Engineer: The target is a flavodoxin family protein from unclassified Sphingomonas: MAAGDERTRRITLISGSARTDGHTGALVAYLSGKLGARAQHVDLSTLTVAPFDYARHDDRDDFRSVVTMMLESQDIVFATPVYWYAMSAPLKAFFDRLTDLLLDPVDRTSGRALAGRSVWLLATGADRSMPPGFEVPFKRTARYFRMVWRQSFYVEWINGAPLPPAGRAEMDKLANLIIAQ

The starting antibody Fv, numbered sequentially along each chain, is: VH: DVQLQESGPSLVKPSQTLSLTCSVTGDEVELDYWSWIRKFPGNRLEYMGYVIFEGITGYNPSLKSRISITRDTSKNQYYLDLNSVTTEDTATYYCANDPFVYWGQGTLVTVSA VL: DIVLTQSPATLSVTPGNSVSLSCRASQSIDKYLHWYQQKSHESPRLLIKYASELHSGIPSRFRGRGRGTRFRLSINSVETEDFGMYFCQQIRSNNRTFGGGTKLEIK

This is the structural model for those sequences.
């Protein structure tokens, strides 16, 4: 079977947001449409990812499933609204849980396997630009796991408005950059 | 290329503290695990411990009361302190990353009166 | 503590022949075992990751097998540069213990 060249880049879109307005979800839906069958979407607001706990419980939640999806992909896109100059609480809970990939020797295998994967950031908010330094936690976390930081995209989106043409343009650019890899 | 280099005294008196430095080039000590391992006369290897993210450490239980592993990310170095040494601590000391791909060349430390 | 027992302690072989080295763990470590080679006056060199994954740049004559408590390192057609010490290390726990080693020497 000579179909080995048919592998498309797999992309995991990881979003976290409050239930309001749904701007992050709408941007992810648009981006997912552009990426087609390559993309799989994780909405952290629909999952159970408990806060990080040094005590380590046997109770399982969705954290490992999200990491498994990341490991299936060459590109990881984090999507979040800007809340108080930072990522959303659901996304921060997921980032804190990445500590499990360092402390548990078995889970550390998964953390090591993240190396080389591309990381992209999509943020949205009502201000004209992304807060200075907003991307630093994403860049440094990606670097820590030896992933490749690519770039961030910001969509100004005012509550109550339809998806702005500039937002679609940013998502088209992001999709094209991922595919061109 | 990642390179690790041990430095410190080659001779330490019993009851003193053995202090070693590992200097890292080609990678950053802020990232990942950084370990100390020693090889005794007779070719026995002993894992001593590691330091990781935000200075979190893990130590071999047999050494836990005497060992301290620290780091200085601004100098790209990490350190071993082993307190209250005896002649049984005479060994070649290695620094290594995790997953143990890169090792220092090793430094022999003799504990002798 | 997880104890690793390597056997034999010494293995004499003529270059060109094949050998197998054993490592036994005191409790299950699943696949979480590494193999190293250490030649005289050199640092340890990683050969095999996770029981069976050949590390980049290691010759294909090296092969690892095993899971649970019993592991083997095979060297097909031993070459003169292969003589030295071989160690297993478990990485299932944070105290990443080593086995006692097997010395591979020329017969």

Analyst: Every structure and binding outcome here comes from prediction rather than measurement.

Engineer: Does heavy D32V hurt binding?

Analyst: Yes, it is predicted to hurt. Heavy D32, in CDR-H1, forms salt bridges with target R112 and R146 and a backbone hydrogen bond to target Y144. Valine has no charge to offer those arginines, which probably explains why the variant has no reliable pose. The starting design remains the running best.

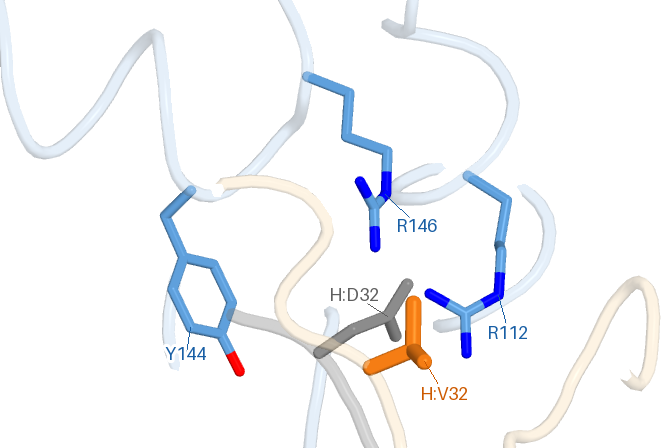
Heavy D32V is laid onto the earlier pose, with the old side chain gray, the new one orange and target R112, Y144 and R146 blue. In every panel, a dashed line is a polar contact in that particular model; the discussion ignores those that don't recur across predictions.

Engineer: How does heavy Y33N alter the interaction with the target?

Analyst: The predicted interaction is diminished, so tyrosine stays. Heavy Y33, also in CDR-H1, lies against target L102 and R108 and hydrogen bonds to the backbone of that leucine. With asparagine, the binder's placement becomes uncertain. This side chain can form hydrogen bonds, but it may be too small to cover the surface that the ring does.

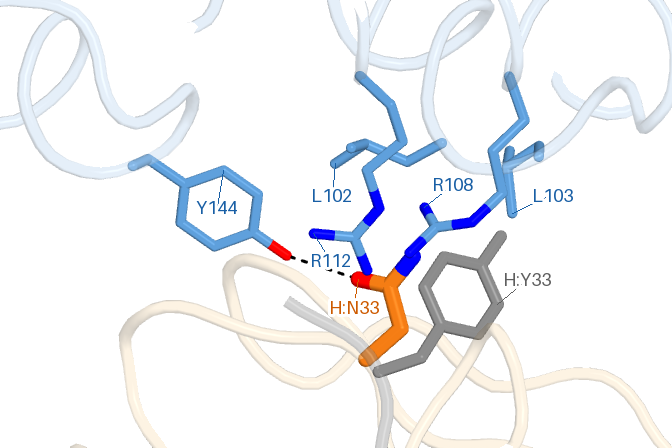
Heavy Y33N is shown with target L102, L103, R108, R112 and Y144.

Engineer: Where does heavy D27S land relative to the running best?

Analyst: Below it in predicted binding. Heavy D27 gives CDR-H1 a salt bridge to target R146, and the serine variant cannot be placed with confidence. Serine is polar but short and neutral, so the charge pairing seems to matter. Aspartate is kept.

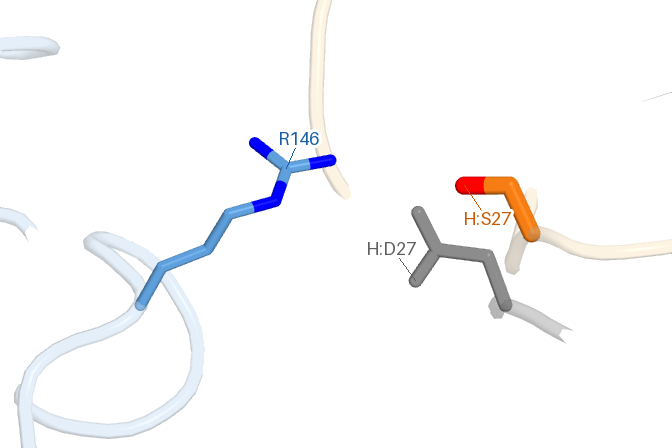
Heavy D27S is shown with target R146.

Engineer: Does light N94V hurt binding?

Analyst: Yes, modelled binding is weaker, and the replacement is dropped. Light N94, in CDR-L3, only grazes target L103 and P105, yet valine leaves the complex without a dependable arrangement. Such faint starting contacts do not explain the loss.

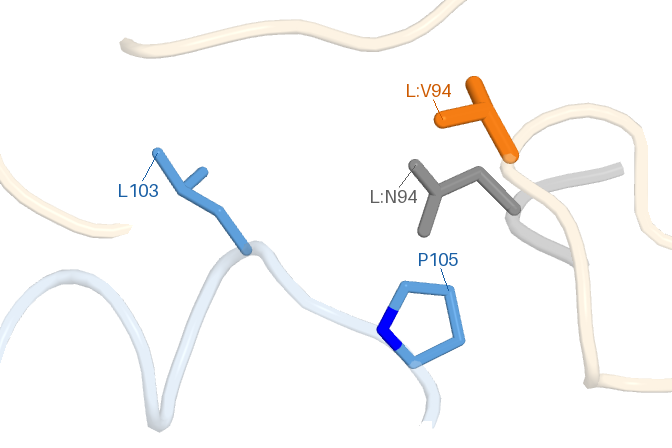
Light N94V is shown with target L103 and P105.

Engineer: How do heavy Y33F and light I91P together alter the interaction?

Analyst: They diminish it in the prediction, and no convincing pose emerges. Phenylalanine keeps the ring of heavy Y33 but lacks the hydroxyl, the likely donor to the backbone of target L102. Light I91 just brushes target P105, though proline could reshape CDR-L3 by restricting its backbone. Either replacement could be responsible, and neither is carried forward.

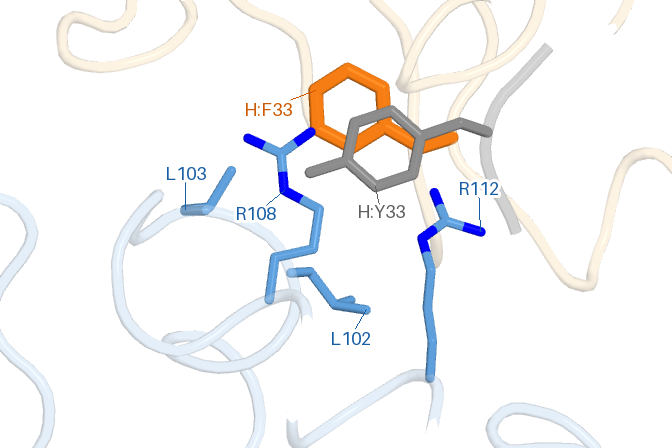
Heavy Y33F is shown with target L102, L103, R108 and R112.

Engineer: Where does heavy D98G land against the running best?

Analyst: It is predicted to fall below it. Heavy D98, in CDR-H3, forms salt bridges with target R108 and R112, resting against the former and making a backbone hydrogen bond to the latter. The glycine variant has no well-defined pose. Losing the carboxylate is a plausible cause, and a more flexible loop may contribute. The starting design still leads.

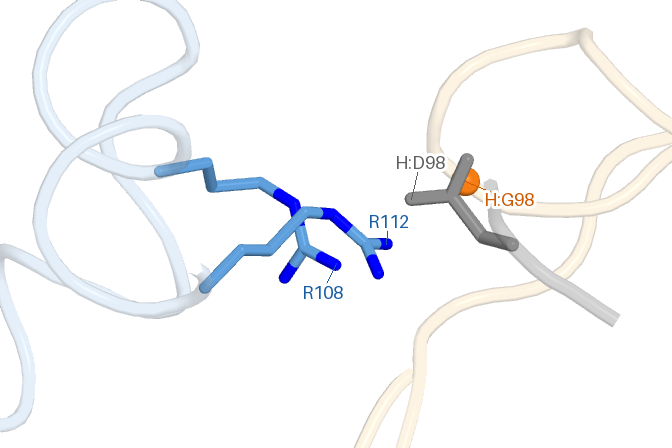
Heavy D98G is shown with target R108 and R112.

Engineer: Does heavy Y33H combined with light R96M hurt binding?

Analyst: No, it is predicted to help greatly. Histidine at heavy 33 preserves the packing against target L102 and R108 and the hydrogen bond to the leucine's backbone, while adding a hydrogen bond to the arginine. In CDR-L3, light R96 holds a positive charge near that same target R108, whereas neutral methionine only skims it and target P105. Elsewhere, light N94 gains a hydrogen bond to target R108, and heavy D98 stops packing against that residue.

A reasonable reading is that target R108 loses a repelling neighbour and gains polar partners. The replacements arrive together, so neither can take the credit alone. Both enter the new running best.

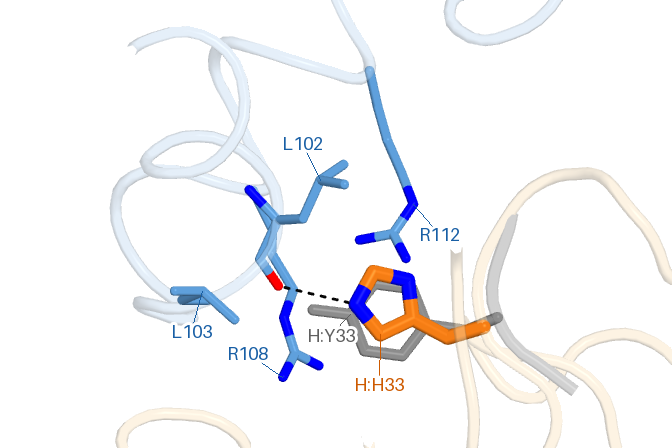
Heavy Y33H is shown with target L102, L103, R108 and R112.

Engineer: What does heavy F53A do to the interaction?

Analyst: The computed interaction is sharply diminished. Heavy F53, in CDR-H2, sets its ring against target L102 and Y144. Alanine's methyl group can hardly span that hydrophobic patch, which may be why the variant has no trustworthy placement. Phenylalanine stays.

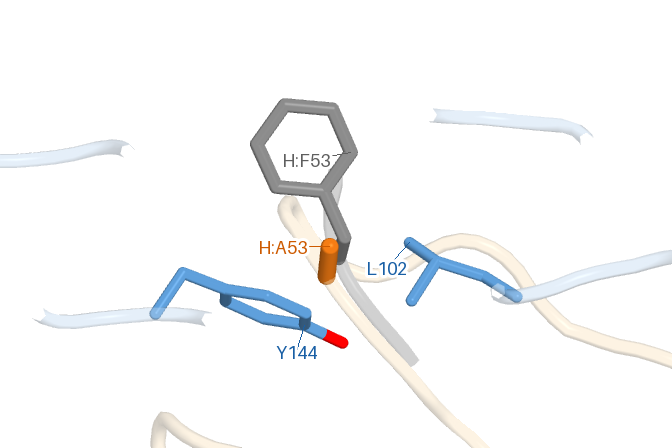
Heavy F53A is shown with target L102 and Y144.

Engineer: Where does heavy D98M land relative to the running best?

Analyst: Far below it, by prediction. Methionine lies against target R108 and makes a backbone hydrogen bond to target R112, but the aspartate's salt bridges to both are gone. Light R92 also loses a salt bridge with target D104, and light N94 a hydrogen bond to the backbone of target L103. Taken with the glycine variant, this suggests that heavy 98 needs negative charge and that packing cannot substitute for it. The running best is unchanged.

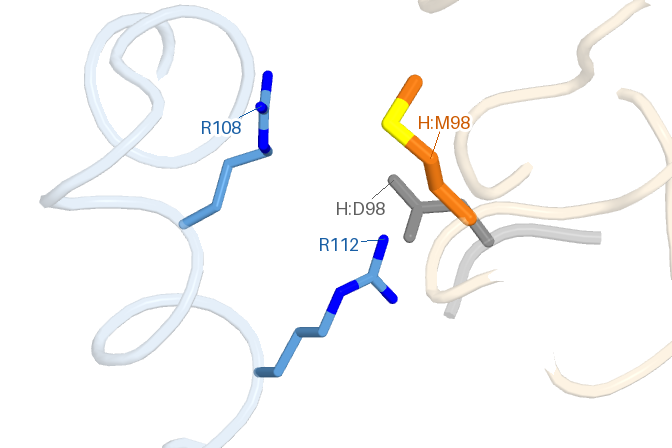
Heavy D98M is shown with target R108 and R112.

Engineer: Does heavy I52F hurt binding?

Analyst: No, it helps predicted binding. Heavy I52, in CDR-H2, contacts target L102, while phenylalanine reaches both L102 and L103. Light M96 also settles against target P105. The larger, flat side chain probably covers more of the adjacent leucines, shielding their nonpolar surface from water. Heavy I52F joins the running best.

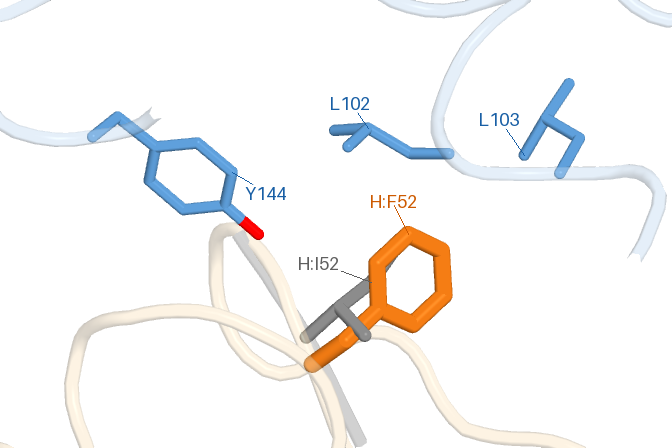
Heavy I52F is shown with target L102, L103 and Y144.

Engineer: How does heavy Y50W alter the interaction?

Analyst: The modelled interaction is greatly diminished, so tyrosine is retained. At this CDR-H2 position, both side chains make only glancing contact with target R108, and the variant loses the packing of light M96 against target P105. The bulkier indole might disturb its neighbours, but the contacts do not fully account for so large a drop.

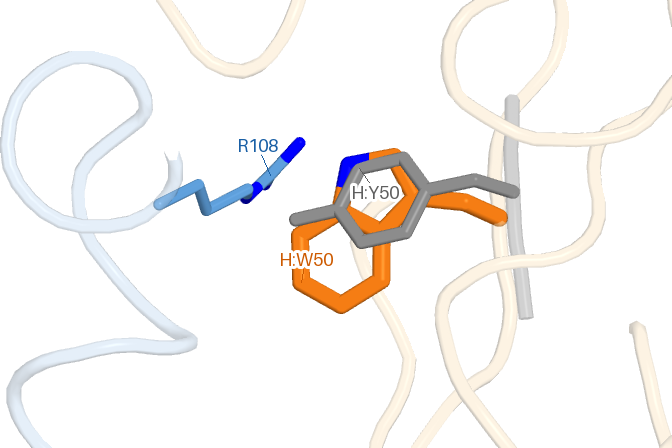
Heavy Y50W is shown with target R108.

Engineer: Where does heavy E30R land against the running best?

Analyst: Far below it in the prediction. Heavy E30, in CDR-H1, forms a salt bridge with target R140, and with arginine there is no credible pose. Reversing the charge likely turns attraction into repulsion along a target helix that also carries R143. Glutamate stays.

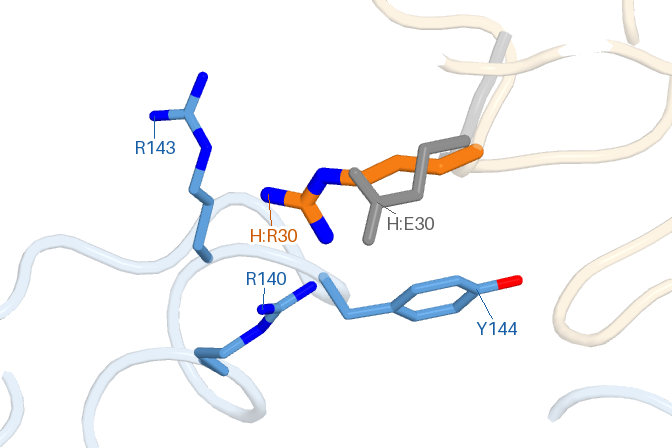
Heavy E30R is laid onto the earlier pose, with target R140, R143 and Y144.

Engineer: Does heavy D98E hurt binding?

Analyst: No, it is expected to help. Glutamate keeps the aspartate's salt bridges to target R108 and R112 and now packs against both as well. Heavy Y50 gains a hydrogen bond to target R108, although light N94 gives up its bond to the backbone of target L103. Unlike glycine or methionine, glutamate preserves the charge, and its extra methylene seems to allow a closer fit along the arginines. This variant becomes the running best.

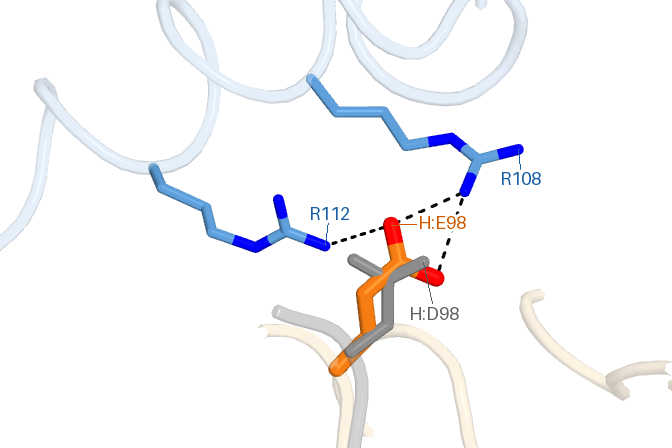
Heavy D98E is shown with target R108 and R112.

Engineer: How does heavy E54L change the interaction?

Analyst: It leaves the predicted interaction essentially unaltered. Neither glutamate nor leucine at this CDR-H2 position makes a lasting contact with the target, which is probably why losing this acid matters so little. The replacement is not carried forward.

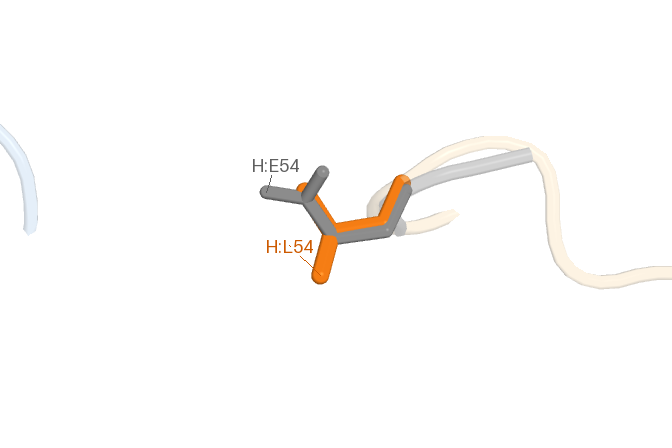
Heavy E54L is shown with no target residue near enough to draw.

Engineer: Which design is best overall?

Analyst: The one carrying heavy Y33H, I52F and D98E with light R96M. It is predicted to bind far better than the start, with a confidently modelled interface. Its sequence is: VH: DVQLQESGPSLVKPSQTLSLTCSVTGDEVELDHWSWIRKFPGNRLEYMGYVFFEGITGYNPSLKSRISITRDTSKNQYYLDLNSVTTEDTATYYCANEPFVYWGQGTLVTVSA VL: DIVLTQSPATLSVTPGNSVSLSCRASQSIDKYLHWYQQKSHESPRLLIKYASELHSGIPSRFRGRGRGTRFRLSINSVETEDFGMYFCQQIRSNNMTFGGGTKLEIK

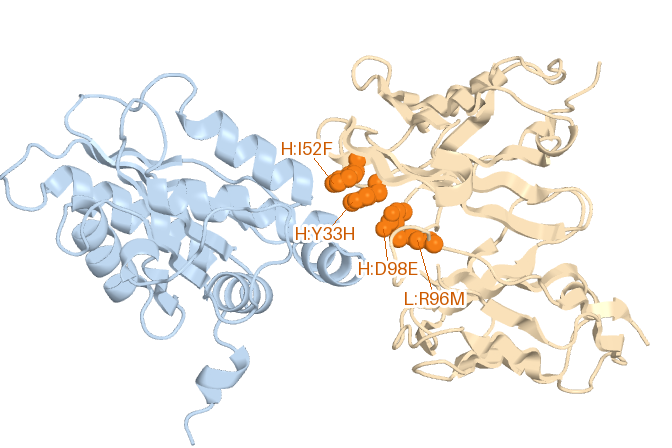
The whole final complex is shown with the target pale blue, the binder pale orange and the side chains that differ from the start as orange spheres.

Engineer: What does this target want from a binder?

Analyst: The predictions favor acids facing its arginines. In CDR-H1, heavy D27, E28, E30 and D32 pair with target R146, R143, R140 and R112 respectively, though no variant tests heavy E28. At heavy 98, glutamate suits target R108 and R112 better than aspartate does. Heavy H33, heavy Y50 and light N94 supply hydrogen bonds to target R108, and the histidine is favored in combination with a neutral methionine at light 96.

They also favor broad cover for the target's nonpolar residues. Aromatic rings at heavy 52 and 53 together span target L102, L103 and Y144. Light N94 and M96 rest on target P105, while light Y32 and R92 meet target V106, with light R92 also pairing with target D104.

The predictions argue against neutralizing or reversing the paired acids, shrinking heavy 33 to asparagine or heavy 53 to alanine, and probably against positive charge beside target R108. They also disfavor tryptophan at heavy 50 and valine at light 94, so a residue with little direct contact is not necessarily free to change.